Scientist: The target is the bacterial Clp protease adapter ClpS: MGVSDTATRTQPRTQTRTPPQYKVLLLNDDYTPMDFVVEVLMRFFGKSELEAVRVMLEVHHAGVGVAGVYPFEIAETKVAQVTRAAQQAEYPLQCTLEPE

The starting nanobody, numbered sequentially along its chain, is: EVQLVESGGGVVQPGGSLRLSCAASGFGFIGLVAYWYRQAAGIERELIAAIDIDGSINYVDSVKGRFTISRDNSENTMYLQMNSLRAEDTGLYYCARGNLRQGQDLSDGESTLSWGQGTLVTVSS

Colleague: All structures and outcomes here are computed predictions, with no binding measured.

Scientist: The first trial combines R97S, R101K and G103N in the binder's CDR3. R97 forms a salt bridge with target D35, R101 rests on target Y31 and P33, and G103 shares a backbone hydrogen bond with target D29. Does the binder attach better?

Colleague: No, it is predicted to attach far less well, with no reliable placement. Losing the salt bridge may contribute, but the three effects can't be separated.

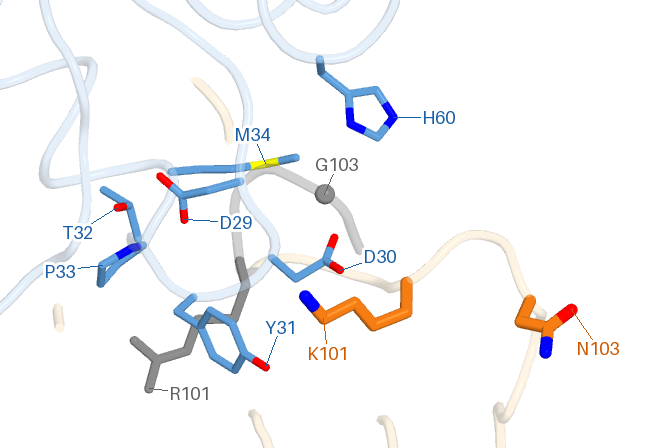
R101K and G103N are overlaid on the earlier pose near target D29 and Y31, with old side chains gray, new ones orange and target residues blue. The close-ups each come from a single predicted structure, whose polar contacts are dashed; the description keeps to bonds found in a majority of the models.

Scientist: Does R97Y alone, replacing the partner of target D35, leave affinity intact?

Colleague: No, predicted affinity drops sharply, and the pose is uncertain. Neutral tyrosine probably can't replace arginine's attraction to aspartate.

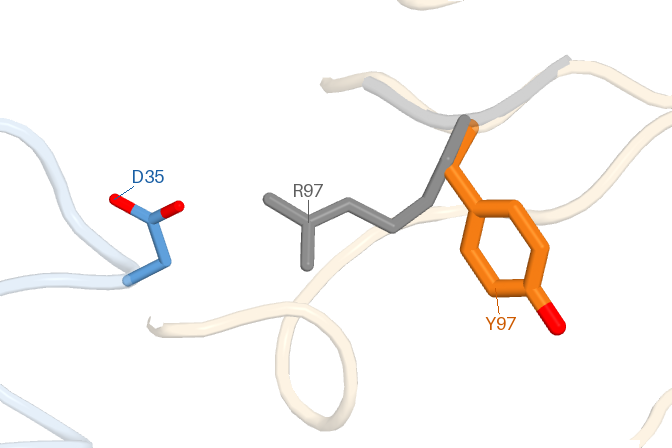
R97Y is overlaid near target D35.

Scientist: Next come L32V, Q102E and G103Y. L32 grazes target M34 and M56, Q102 sits against target N28, M56 and V59, and G103 bonds to target D29. Is binding damaged?

Colleague: It is; modelled binding suffers badly, with no dependable pose. Burying glutamate's charge could be costly, though that isn't tested alone.

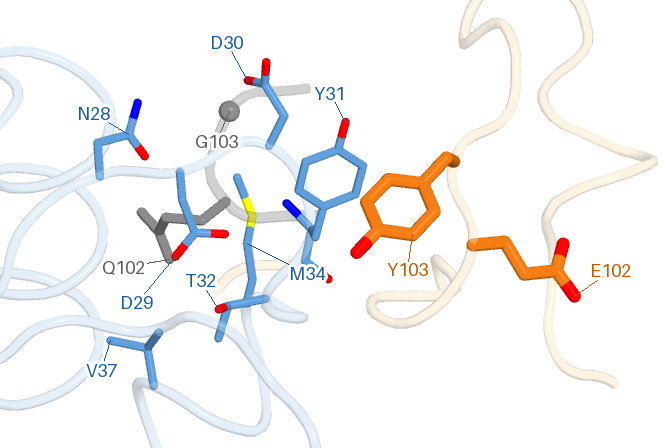
Q102E and G103Y are overlaid near target N28, D29 and T32.

Scientist: In CDR1, F27 touches target E39 and F29 brushes target E49. Do F27Y and F29L, together with G103N, give ClpS a stronger partner?

Colleague: No, a far weaker one is predicted. Without a trustworthy pose, contacts can't explain why.

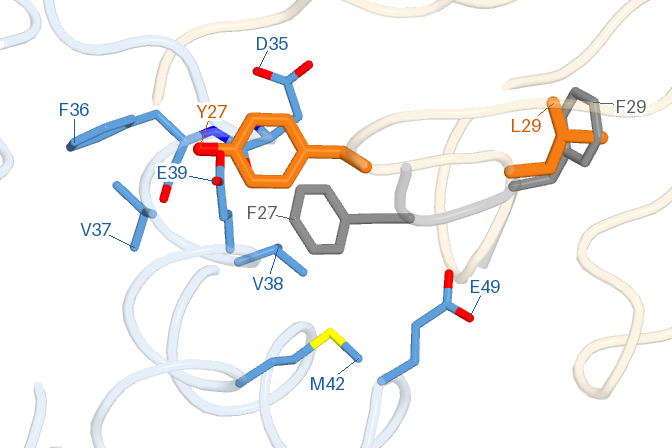
F27Y and F29L are overlaid near target E39 and E49.

Scientist: Now R97Y comes with L100D and L106F. Both leucines lie against target M34, and L106 also meets target H60. Does the binder attach better?

Colleague: No, it is expected to attach less well, and its placement is unclear. Besides losing arginine, it brings a charge beside methionine, plausibly a poor match.

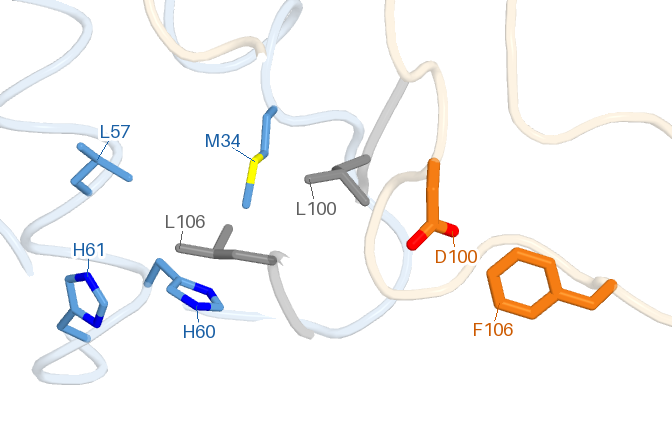
L100D and L106F are overlaid near target M34 and H60.

Scientist: Binder R101 hydrogen-bonds to the backbone of target Y31 as well as resting against that residue. Does R101F leave affinity intact?

Colleague: No, computed affinity falls steeply, leaving no reliable pose. Phenylalanine lacks arginine's charge and hydrogen-bond donors, and either may matter.

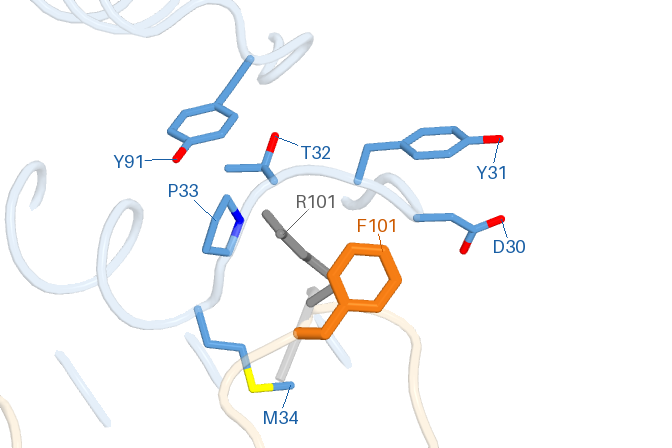
R101F is shown with target D30, Y31 and P33.

Scientist: Consider F27L, Q102L and D105P. F27 touches target E39, Q102 hydrogen-bonds to the backbone of target M56, and D105 has no lasting contact. Do these substitutions damage binding?

Colleague: They don't; predicted binding improves greatly, and all three enter the incumbent, our best design so far. L102 gives up that hydrogen bond but adds contact with target V37, keeping its own backbone bonds to target T32 and H60. L27 touches target D35 and E39, P105 grazes target H60, and binder G103 gains a backbone bond to target N28. Leucine probably suits the largely nonpolar pocket around position 102, and proline may stiffen the loop, but no substitution earns separate credit.

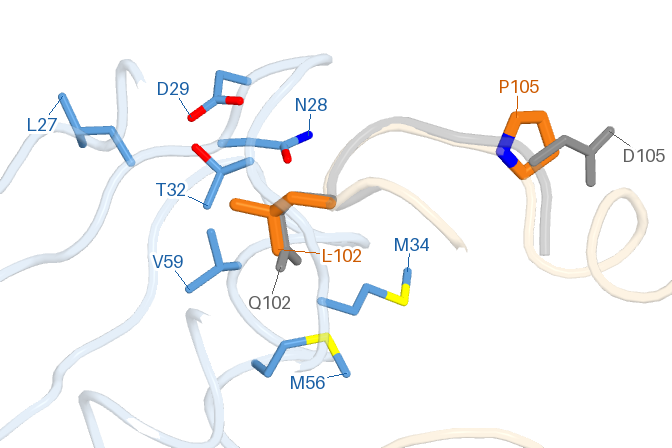
Q102L and D105P are shown with target N28, M56 and V59.

Scientist: In this incumbent, I53 in CDR2 touches target M56, R101 still holds target Y31, and L106 meets target M34, L57 and H60. Do I53P, R101S and L106R make a stronger partner?

Colleague: No, a much weaker one in the prediction, with no dependable placement. Shortening residue 101 and putting charge on a mostly nonpolar patch are both suspects.

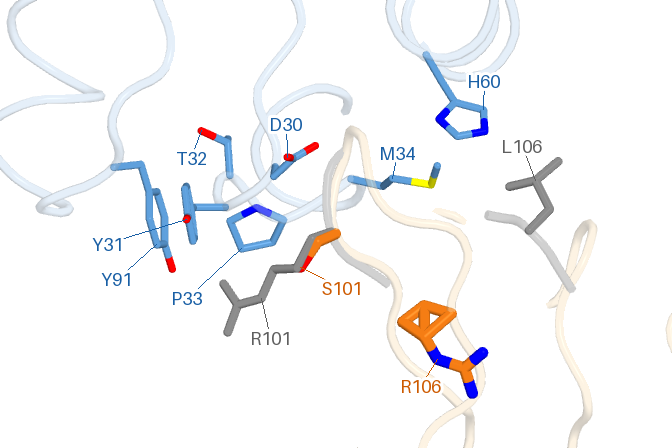
R101S and L106R are shown with target Y31, M34 and H60.

Scientist: Binder I30 leans on target E49. Does the nanobody attach better after I30N?

Colleague: No, modelled attachment is far poorer. N30 makes no steady contact and the pose shifts. Binder L27 gains target V53, but framework residues R71 and N73 lose their salt bridge and hydrogen bond to target E49. A nonpolar residue here may help seat CDR1.

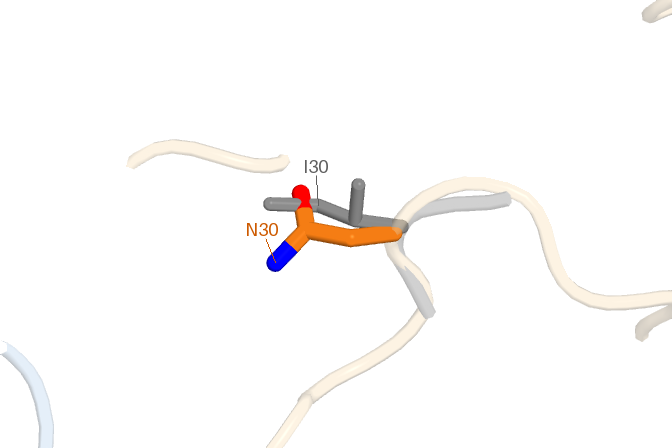
I30N is shown with the old binder laid onto the new pose.

Scientist: The next trial has L32F, G103N and P105L. L32 touches target D35, G103's backbone bonds to target N28 and D29, and P105 skims target H60. Is affinity intact?

Colleague: No, predicted affinity drops. F32 adds target M34, and N103 keeps the backbone bonds while adding hydrogen bonds to target N28 and D30. However, the framework loses its links to target E49, and binder L106 leaves target M34. Those losses may outweigh the gains.

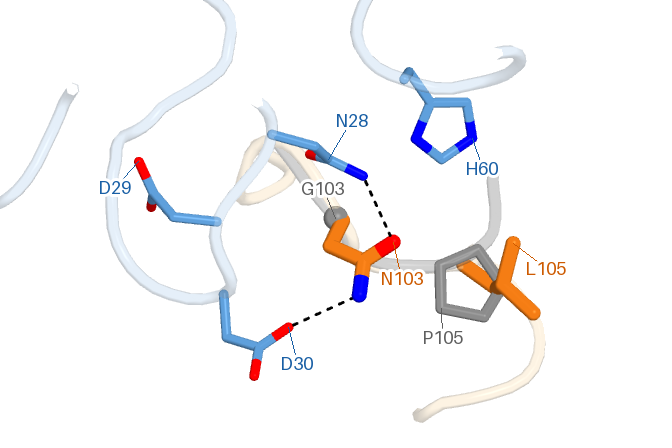
G103N and P105L are shown with target N28, D29, D30 and H60.

Scientist: L27 lies against target D35 and E39, G31's backbone bonds to target E49, and L102 occupies the pocket. Do L27N, G31S and L102A damage binding?

Colleague: They do; computed binding suffers severely, and the pose is unresolved. Alanine probably underfills the pocket, though the other substitutions may contribute.

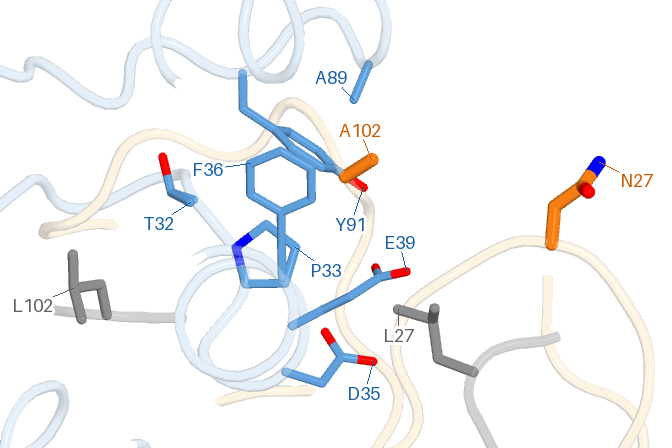
L102A and L27N are overlaid near target T32, D35 and E39.

Scientist: What about G31F, R101F and L106Y, where the old residues engage target E49, Y31 and M34, respectively? Is that a stronger partner?

Colleague: No, a far weaker one is expected. In a shifted pose, F31 reaches target L57, and F101 stays on target Y31 and P33 without the hydrogen bond. Y106 has no stable contact, and binder I30 leaves target E49. The three rings may not fit the earlier arrangement together.

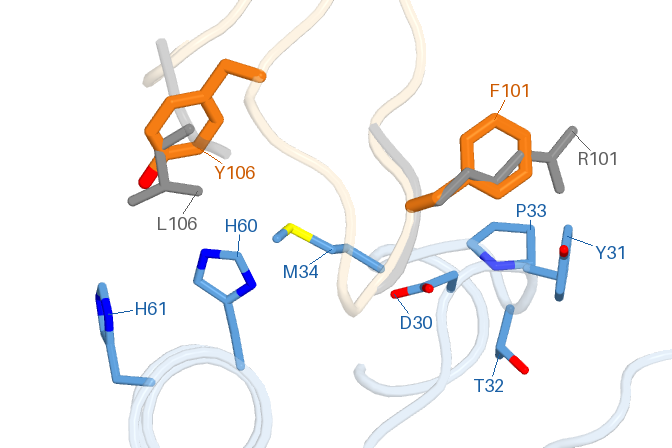
R101F and L106Y are shown with target Y31, P33 and H60.

Scientist: Does the binder attach better with R101Y alone, replacing the arginine bonded to target Y31?

Colleague: No, it is predicted to attach less well. Y101 lies along target D30, Y31, T32 and P33 but lacks the bond to that backbone. As with phenylalanine, a ring apparently can't make up for arginine's polar interactions.

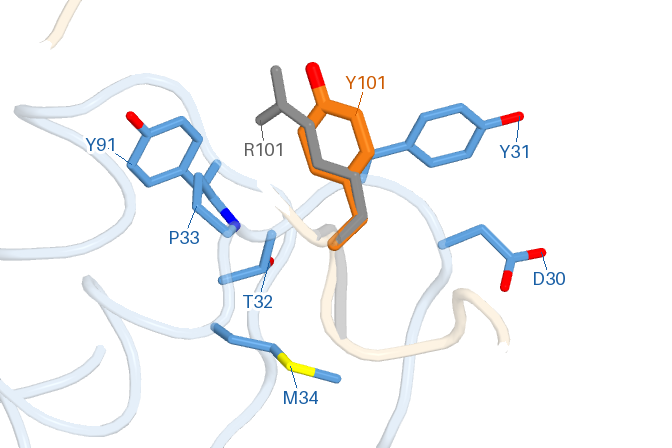
R101Y is shown with target D30 through P33.

Scientist: Back at binder I30, beside target E49, does I30L leave affinity unchanged?

Colleague: No, predicted affinity actually increases, and L30 joins the incumbent. It keeps target E49 and adds target V38, E39 and M42. Leucine branches farther from the backbone than isoleucine, which probably lets the same nonpolar bulk fit this helical surface better.

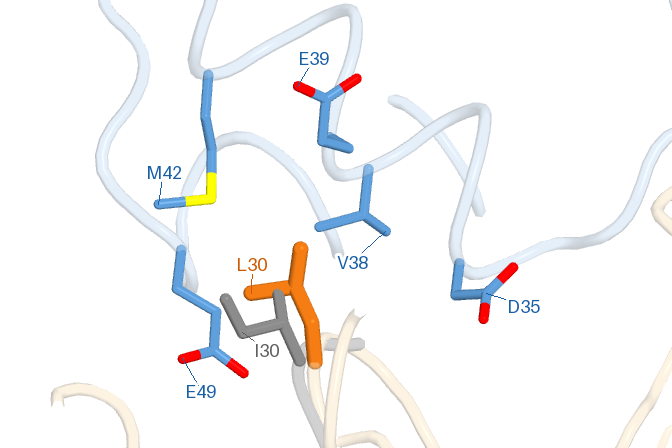
I30L is shown with target V38, E39, M42 and E49.

Scientist: With L30 touching those four target residues, does L30W damage binding?

Colleague: It does; modelled binding suffers greatly. W30 retains only target E49, and binder L27 loses target E39. Tryptophan seems too large, so shape appears to matter alongside hydrophobicity.

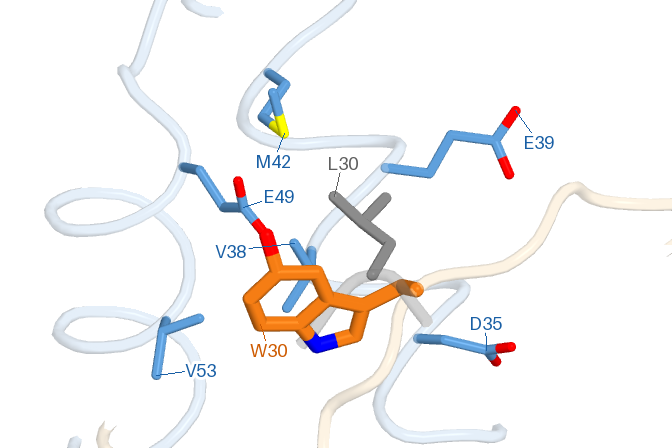
L30W is shown with target V38, M42 and E49.

Scientist: Take L27F, L32F and P105L. Both old leucines touch target D35, L27 also meets target E39, and P105 brushes target H60. Does ClpS get a stronger partner?

Colleague: No, the prediction is a much weaker one. F27 adds target V38 and F32 adds target M34, while L105 still only brushes target H60. Binder L30 trades target V38, E39 and M42 for L50, suggesting that larger neighbours crowd it out.

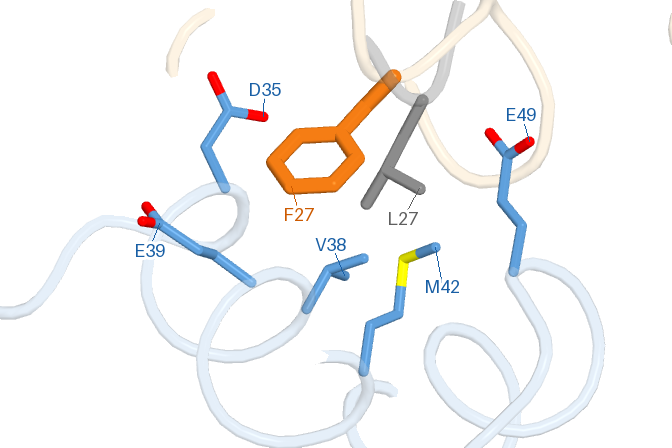
L27F is shown near target D35, V38 and E39, with the old binder laid onto the new pose.

Scientist: Which design is best overall?

Colleague: The one carrying F27L, I30L, Q102L and D105P, predicted to bind far better than the start, with a confidently modelled interface: EVQLVESGGGVVQPGGSLRLSCAASGLGFLGLVAYWYRQAAGIERELIAAIDIDGSINYVDSVKGRFTISRDNSENTMYLQMNSLRAEDTGLYYCARGNLRLGQPLSDGESTLSWGQGTLVTVSS

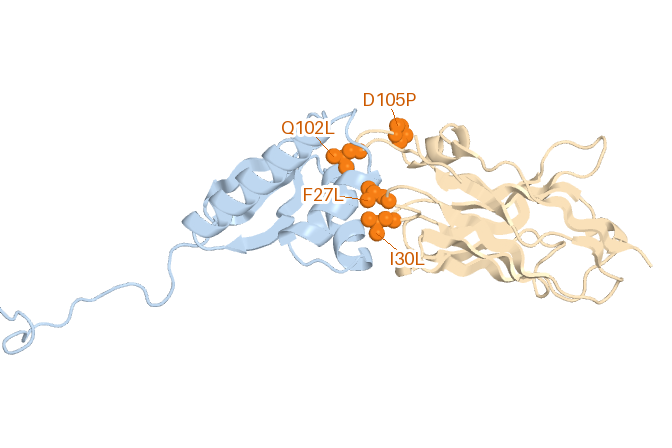
The final complex shows the target in pale blue, the binder in pale orange and the substituted side chains as orange spheres.

Scientist: What does this target want from a binder?

Colleague: In CDR3, the predictions favor leucine at 102 among target V37, M56 and V59, and leucines at 100 and 106 against target M34. Backbone hydrogen bonds from binder L100, L102 and G103 fasten this loop. Arginine is preferred at 97, pairing with target D35, and at 101, bonding to target Y31.

In CDR1, they favor leucines at 27, 30 and 32 along the target's helices, while binder G31, R71 and N73 hold target E49. The evidence is clearest at binder positions 30, 97 and 101, each changed alone. The predictions argue against replacing those two CDR3 arginines, putting asparagine or tryptophan at 30, or crowding CDR1 with aromatic rings, even when they add contacts.